# Editing a nanobody against PTS sugar transporter subunit IIA

The target is PTS sugar transporter subunit IIA from Enorma phocaeensis.

Target sequence: MLQPELFARNVQLQGGPDAYIDYLGSLCIAGEFADEDFIRDVHLRERISSTAFTERLAIPHSIDTYAARSFIAVLHNDTSIPWGRHDVNFVLLIGIAREDMGYFRDVLDIIIELFSSVDDTMRLMQTDTFEEFLRAFTHDLG

Starting nanobody, numbered sequentially rather than by an antibody scheme: QVQLQESGGGLVQAGGSLRLSCAASGNPVSTLFMGWYRQAPGKEREFVAAIDWLGMLEYADSVKGRFTISRDNAKNTVYLQMNSLKPEDTAVYYCASIGKDYWGQGTQVTVSS

Computed backbone of the complex, before any changes:
């Protein structure tokens, strides 16, 4: 799910969450993980209610549109960005292929566990490269 | 086609509790954006609570801390646990699949003072 071509570092944009969804969405479209309809659905979901999950994390996702391939597109910023009522350092744009819906709950549990822990979140904050982030993100998966 | 069927409505005294159920067929609730809305006589339908496929929760300010939305994927059912009920909670409660415009028939909740 995590891919180096879907990893962005220290990107600051104007236009709020919509701009960041478009940015990460363009990477997903270029990699053939998703199409324009998927990204449109992510925008619609975000407008219903903010997907800021914790103080440092937003998890934009679709209402019910499947991705062509399952992915997590990551923005990791040292300087936070406004997202709803929170200021986030991580934006995880999530897309799930239809065949993967059964197993995705395990991945979501990991995300919740990591970003609910102050220590784990700070460990992720200290990473820089995709390889460092991937290692920290998957540390306890075996 | 998604079909939604509410149950669990009724008459309850203020301060009491009630649990509404929404049984879904056609699609797993684990893949849907499910919500509860309510409509009191002479008023517009208003949002109450929602849970999406990712498990993110949303509540109207008027029910925060008193109501809890949940789901049971094995039973393909969404629940609304309503505690500390007030007369102003009196309404017909609707289950919906948000974004797909599927609605249940509604279940009446009446809170007496």
């Amino acid at each position: 799910m995590l891919q180096p071509e879907l990893f962005a570092r220290n990107v600051q944009l104007q236009g709020g969450p919509d701009a960041y969804i478009d940015y990460l969405g363009s990477l997903c479209i270029a990699g053939e993980f998703a199409d324009e309809d998927f990204i449109r659905d992510v925008h619609l979901r975000e407008r219903i209610s903010s997907t800021a999950f914790t103080e440092r994390l937003a998890i934009p996702h679709s209402i019910d549109t499947y991705a062509a391939r399952s992915f997590i597109a990551v923005l990791h910023n040292d300087t936070s960005i406004p997202w709803g009522r929170h200021d986030v350092n991580f934006v995880l744009l999530i897309g799930i292929a239809r065949e993967d819906m059964g197993y995705f709950r395990d991945v979501l549990d990991i995300i919740i566990e990591l970003f609910s822990s102050v220590d784990d979140t700070m460990r992720l904050m200290q990473t820089d490269t995709f390889e460092e982030f991937l290692r920290a993100f998957t540390h306890d998966l075996g | 086609q998604v079909q939604l069927q509410e149950s669990g409505g009724g008459l309850v005294q203020a301060g009491g509790s009630l649990r509404l159920s929404c049984a879904a067929s056609g699609n797993p609730v684990s893949t849907l954006f499910m919500g509860w809305y309510r409509q009191a006589p002479g008023k517009e339908r208003e949002f109450v609570a929602a849970i999406d496929w990712l498990g993110m929760l949303e509540y109207a300010d008027s029910v925060k801390g008193r109501f809890t939305i949940s789901r049971d994927n094995a039973k393909n059912t969404v629940y609304l646990q309503m505690n500390s009920l007030k007369p102003e909670d009196t309404a017909v409660y609707y289950c919906a699949s948000i974004g797909k415009d599927y609605w249940g028939q509604g279940t009446q909740v009446t809170v007496s003072s």

All structures and outcomes here are a model's predictions, plausible but untested by experiment.

## Trp53 to Ser

Q: What happens when the binder's Trp53, in CDR2, becomes Ser?

A: A large loss is predicted against the starting design, our initial reference. The indole lies against the target's His61, Ile96 and Phe104, and Trp53 hydrogen-bonds to the backbone of target Ser62 and Ile63. Serine is probably too small to substitute, and the model cannot place this variant reliably.

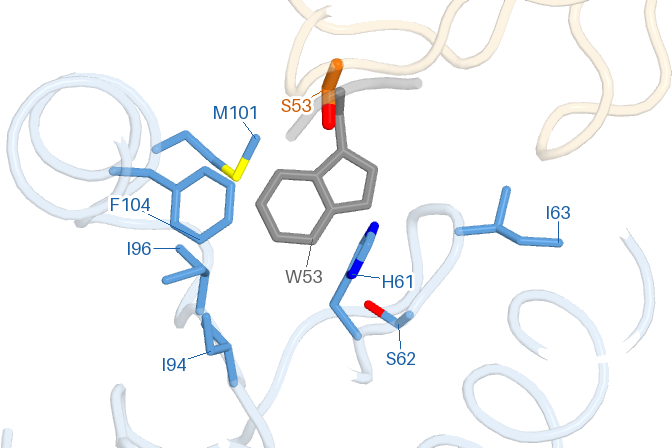
Trp53 to Ser, with the old side chain gray, the new one orange, and target residues including His61, Ile96 and Phe104 blue. The close-ups each come from a single predicted structure, whose polar contacts are dashed; only those that persist from model to model count as bonds in the text.

## Leu54 to Ile and Leu57 to Ile

Q: What if Leu54 and Leu57 in CDR2 both become Ile?

A: The variant ranks higher and becomes the reference. Ile54 keeps leucine's contacts with target Ile59, His61 and Leu108 but loses Phe104, while position 57 makes no lasting contact either way. These contacts do not explain the gain, and neither edit can be credited alone.

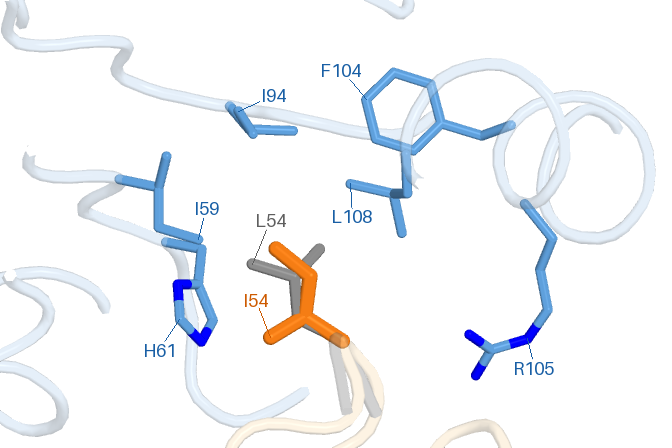
Leu54 to Ile, near target Ile59, His61, Phe104 and Leu108.

## Ile54 to Ala

Q: How does the binder fare with Ile54 changed to Ala?

A: It is a much poorer predicted binder. Alanine still touches target His61, and its backbone hydrogen-bonds to target Arg105, but it no longer reaches Ile59 or Leu108. This hydrophobic patch seems to need more than a methyl group.

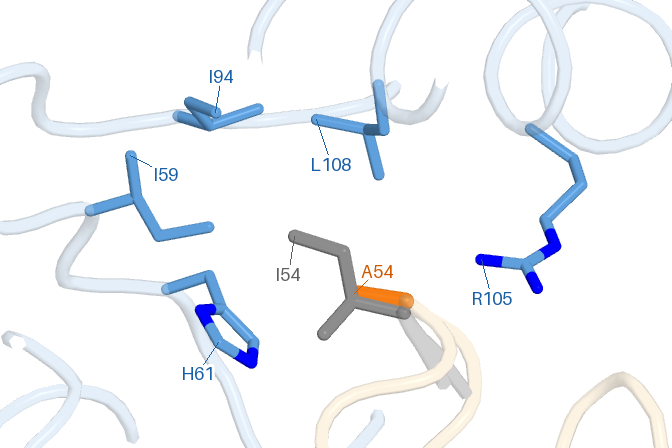
Ile54 to Ala, with target Ile59, His61, Arg105 and Leu108.

## Phe33 to Leu and Asp52 to His

Q: Suppose Phe33 in CDR1 becomes Leu and Asp52 in CDR2 becomes His. What follows?

A: The pair is predicted to be strongly deleterious, leaving no dependable binding arrangement. Phe33 rests on target Arg45, Ile48 and Ile63, while Asp52 forms a salt bridge with Arg45 and a hydrogen bond to target His61. Losing the flat ring, the negative charge or both could be responsible.

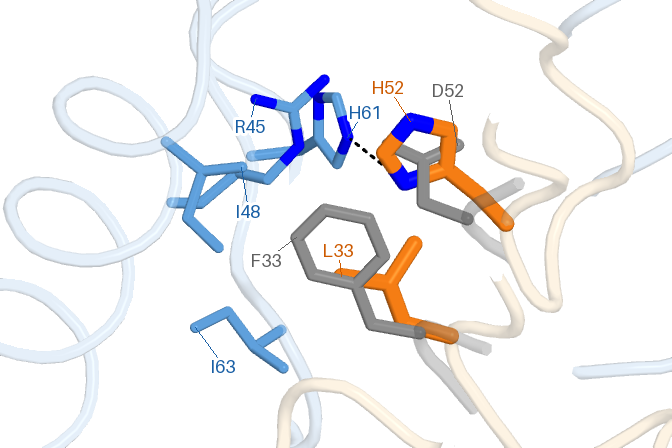
Phe33 to Leu and Asp52 to His, beside target Arg45, Ile48, His61 and Ile63.

## Ile54 to Ser

Q: What does changing the binder's Ile54 to Ser do?

A: It brings a large predicted loss, and the binder's placement becomes uncertain. A small, polar side chain is presumably a poor partner for the target's nonpolar Ile59 and Leu108.

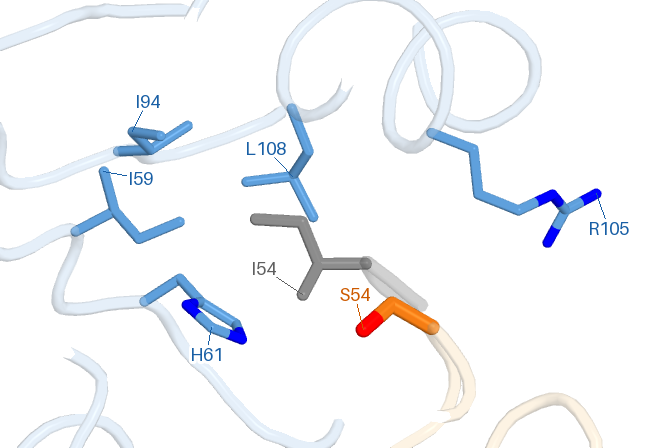
Ile54 to Ser, near target Ile59, His61 and Leu108.

## Phe33 to Ile and Trp53 to Gln

Q: Where does a variant with Phe33 to Ile and Trp53 to Gln rank?

A: Far lower, with no convincing complex. In the reference, Phe33 covers target Arg45, Ile48 and Ile63, and Trp53 covers target His61, Ile96, Met101 and Phe104. Removing both aromatic side chains probably strips away much of the buried surface, though their effects cannot be separated.

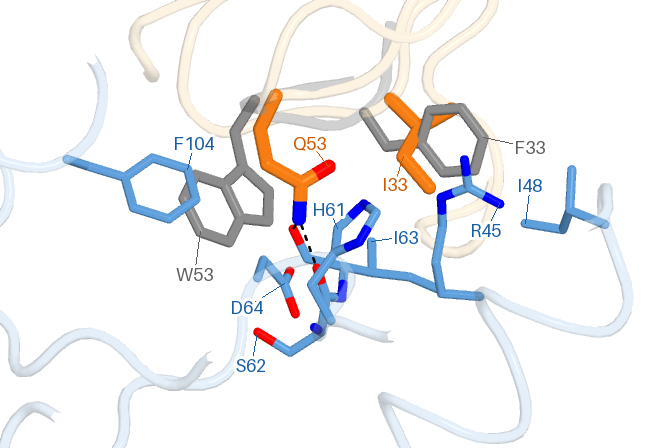
Phe33 to Ile and Trp53 to Gln, with target Arg45, Ile48, His61 and Phe104.

## Trp53 to Leu and Glu58 to Leu

Q: What if Trp53 and Glu58, both in CDR2, become Leu?

A: The predicted loss is large. Leu58 touches target Ser49, as glutamate does. Leu53, however, retains only target Met101, giving up tryptophan's other packing and its hydrogen bonds to target Ser62 and Arg105. That points to position 53, although removing the charge at 58 may contribute.

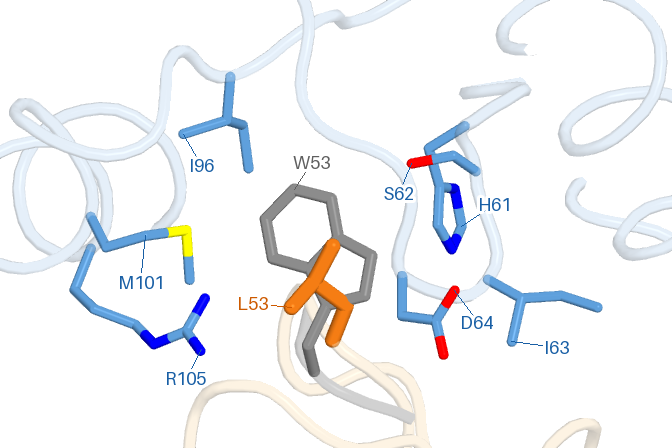
Trp53 to Leu, among target His61, Ser62, Ile96 and Met101.

## Ser30 to Thr and Ile54 to Phe

Q: How do Ser30 to Thr in CDR1 and Ile54 to Phe in CDR2 fare together?

A: They make a poorer predicted binder. Phe54 keeps isoleucine's partners and adds target Ile94, while Thr30 loses the hydrogen bond from serine's backbone to target Arg105. Either that loss or an awkward fit of the ring might outweigh the extra packing.

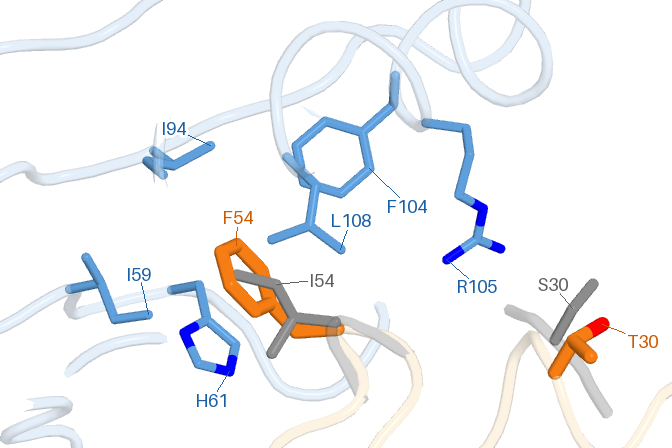
Ser30 to Thr and Ile54 to Phe, near target Ile59, Ile94, Arg105 and Leu108.

## Ile54 to Gln and Gly99 to Phe

Q: What comes of pairing Ile54 to Gln with Gly99 to Phe in CDR3?

A: The variant ranks far lower and has no trustworthy docked position. Glutamine brings a polar amide to a hydrophobic patch. Gly99 only grazes target Ile63, and a ring there might crowd the interface or reshape the loop. Either edit could be the cause.

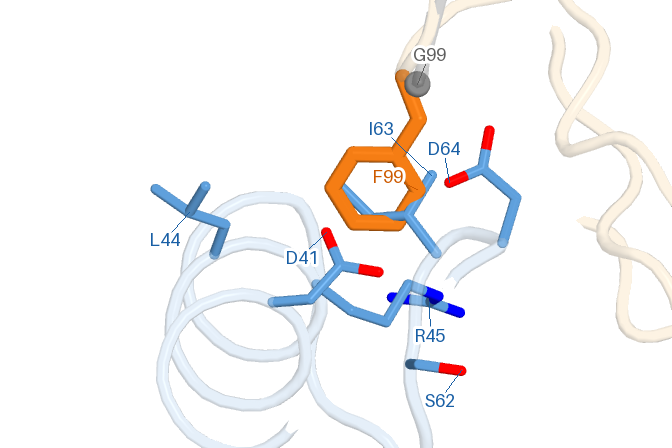
Gly99 to Phe, overlaid on the reference pose near target Asp41, Leu44, Arg45 and Ile63.

## Met56 to Leu

Q: What is the effect of Met56 to Leu in CDR2?

A: It is predicted to be deleterious. Leucine stays against target Thr51 and Phe53 but misses Ile59, suggesting that methionine's longer, flexible chain matters. Elsewhere, binder Phe33 loses target Ile63, and binder Lys64 comes near the similarly charged target Arg85.

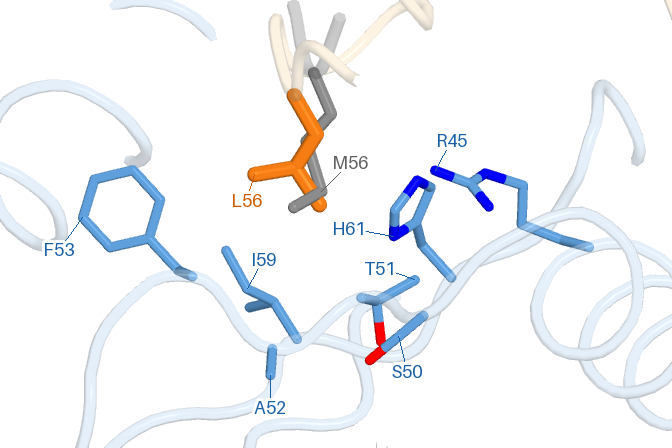
Met56 to Leu, beside target Thr51, Phe53 and Ile59.

## Lys100 to Arg

Q: What happens when Lys100 in CDR3 becomes Arg?

A: A large gain is predicted, and this variant, which also carries Ile54 and Ile57, becomes the reference. Lysine only brushes target Asp64, whereas arginine forms salt bridges with target Asp41 and Asp64 and lies against Ile63. Its broad guanidinium group probably spans the acidic residues in a way that lysine's amine cannot.

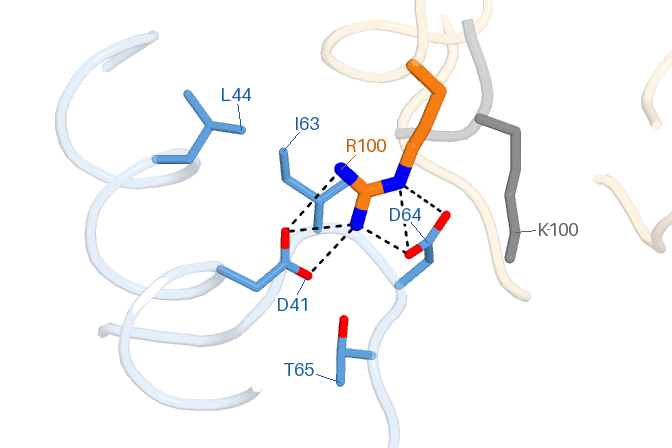
Lys100 to Arg, with target Asp41, Ile63 and Asp64.

## Thr31 to Asn and Ile98 to Trp

Q: How does a variant with Thr31 to Asn in CDR1 and Ile98 to Trp in CDR3 compare?

A: It is a far poorer predicted binder. Asn31 keeps the contact with target Met101, Trp98 touches target Ile63 as well as Ile48, and binder Ile54 regains target Ile59, a contact absent from the current reference. But binder Arg100 loses Asp41 and Ile63, so the bulky indole may be displacing it. A cost from Asn31 cannot be excluded.

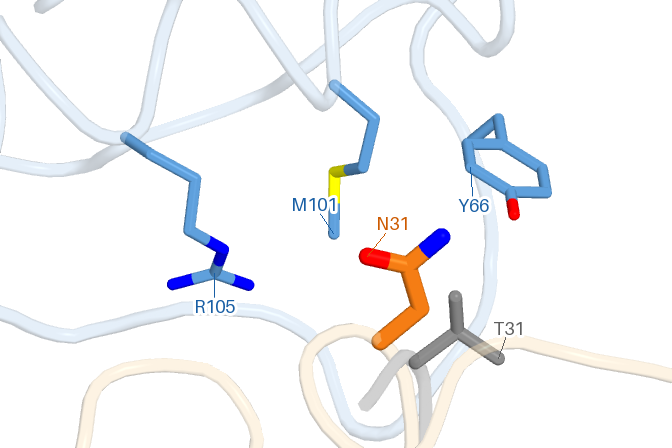
Thr31 to Asn, near target Tyr66, Met101 and Arg105.

## Asp52 to Tyr

Q: What if the binder's Asp52 becomes Tyr?

A: The variant ranks far lower, and the model settles on no clear complex. Tyrosine can hydrogen-bond, but it is much larger than aspartate and lacks the charge that pairs with target Arg45. Both differences may matter.

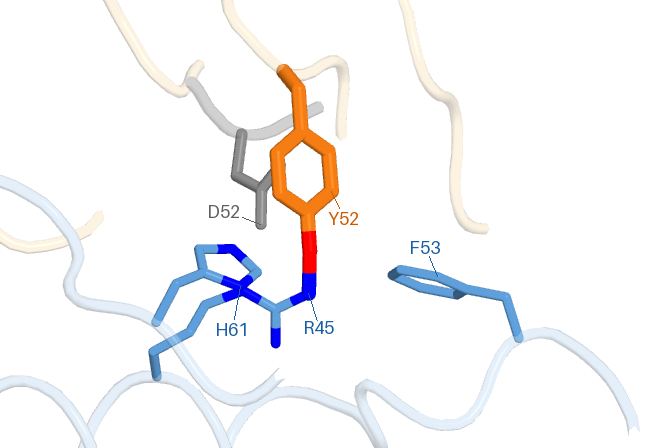
Asp52 to Tyr, beside target Arg45, Phe53 and His61.

## Asp52 to Leu

Q: How does Asp52 to Leu affect the binder?

A: The edit is predicted to be strongly deleterious, with the binding geometry unresolved. Leucine resembles aspartate in shape but can neither pair with target Arg45 nor hydrogen-bond to His61, which suggests that polar chemistry matters here beyond size.

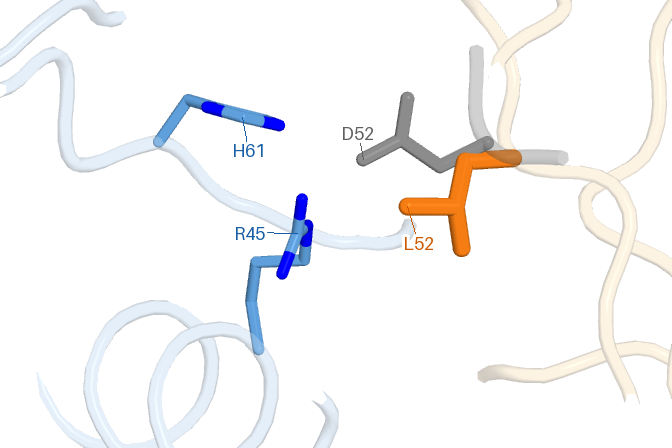
Asp52 to Leu, with target Arg45 and His61.

## Asp52 to Phe

Q: What does the model make of the binder's Asp52 to Phe?

A: It predicts a large loss and offers no reliable placement. As with tyrosine and leucine, the likely problem is the missing carboxylate beside target Arg45 and His61.

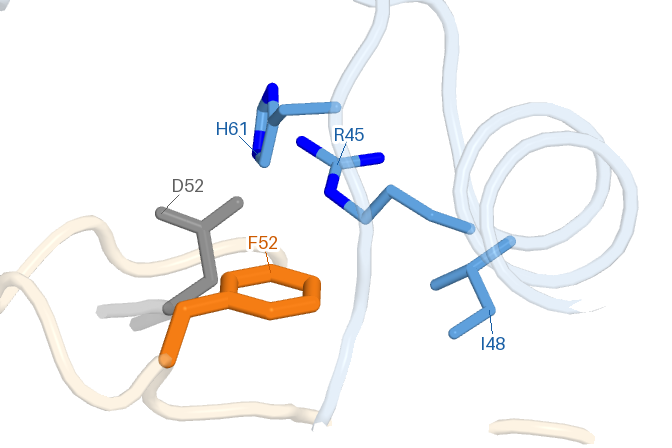
Asp52 to Phe, near target Arg45, Ile48 and His61.

## Ile54 to Leu and Arg100 to Lys

Q: What happens if the binder's Ile54 returns to Leu and Arg100 to Lys?

A: This variant ranks far lower. Leu54 adds target Ile59 to His61 and Leu108. Lys100 keeps the salt bridge with target Asp64 but loses Asp41 and Ile63, and binder Ile98 leaves target Ile48. Given the earlier single edit at position 100, losing arginine is probably the main cost.

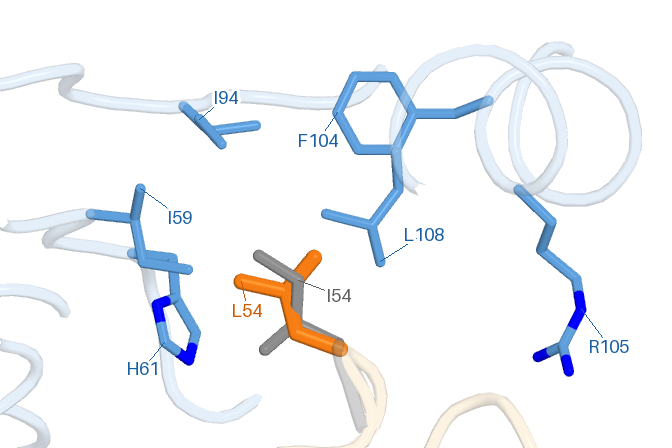
Ile54 to Leu, among target Ile59, His61 and Leu108.

## Asp52 to Pro and Ile54 to Thr

Q: What results from Asp52 to Pro together with Ile54 to Thr in CDR2?

A: The result is a much poorer predicted binder, with no credible docked arrangement. Proline removes the carboxylate facing target Arg45 and may distort the loop, while threonine offers less nonpolar surface to target Leu108. Their shares of the loss are unknown.

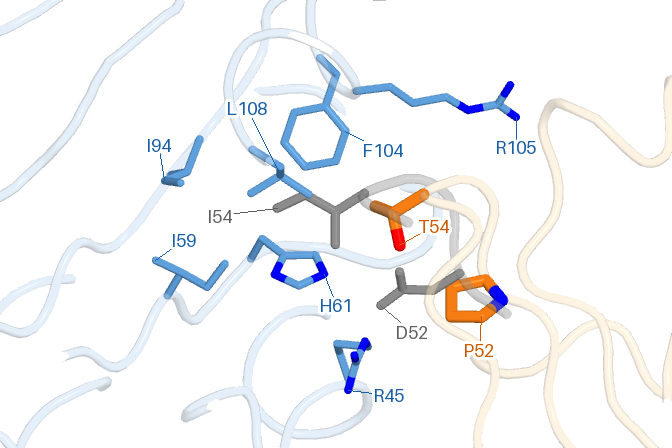
Asp52 to Pro and Ile54 to Thr, with target Arg45, His61 and Leu108.

## What the target wants from a binder

The best design carries Leu54 to Ile, Leu57 to Ile and Lys100 to Arg. It ranks far higher than the start, and its interface is predicted with confidence.

Final sequence: QVQLQESGGGLVQAGGSLRLSCAASGNPVSTLFMGWYRQAPGKEREFVAAIDWIGMIEYADSVKGRFTISRDNAKNTVYLQMNSLKPEDTAVYYCASIGRDYWGQGTQVTVSS

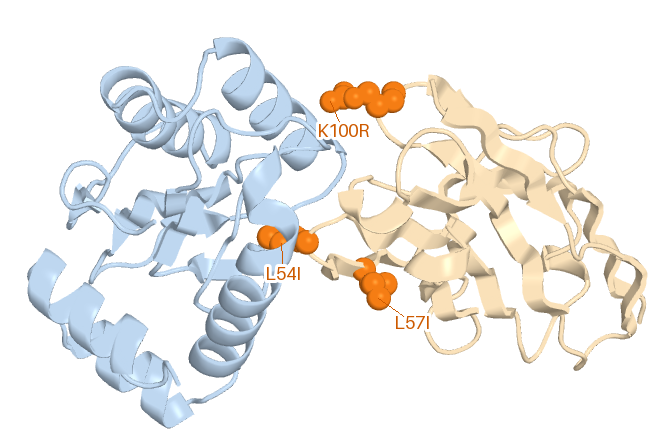
The final complex, with the target pale blue, the binder pale orange and the side chains that differ from the start as orange spheres.

The predictions favor complementary charges around a hydrophobic center. Binder position 100 does better with arginine, which reaches target Asp41 and Asp64, than with lysine. Position 52 favors aspartate, facing target Arg45 and His61, over every replacement tried.

For packing, they favor tryptophan at 53 against target His61, Ile96 and Met101, a medium-sized aliphatic residue such as isoleucine at 54 against His61 and Leu108, and methionine at 56 reaching Thr51 and Ile59. Binder Phe33 covers target Arg45, Ile48 and Ile63 and looks worth keeping, though no variant edits it alone.

They argue against shrinking binder residue 53, making 54 small or polar, removing the charge at 52 and, more tentatively, placing bulky rings beside Arg100. Added contacts do not ensure a predicted gain when existing ones are lost along the way.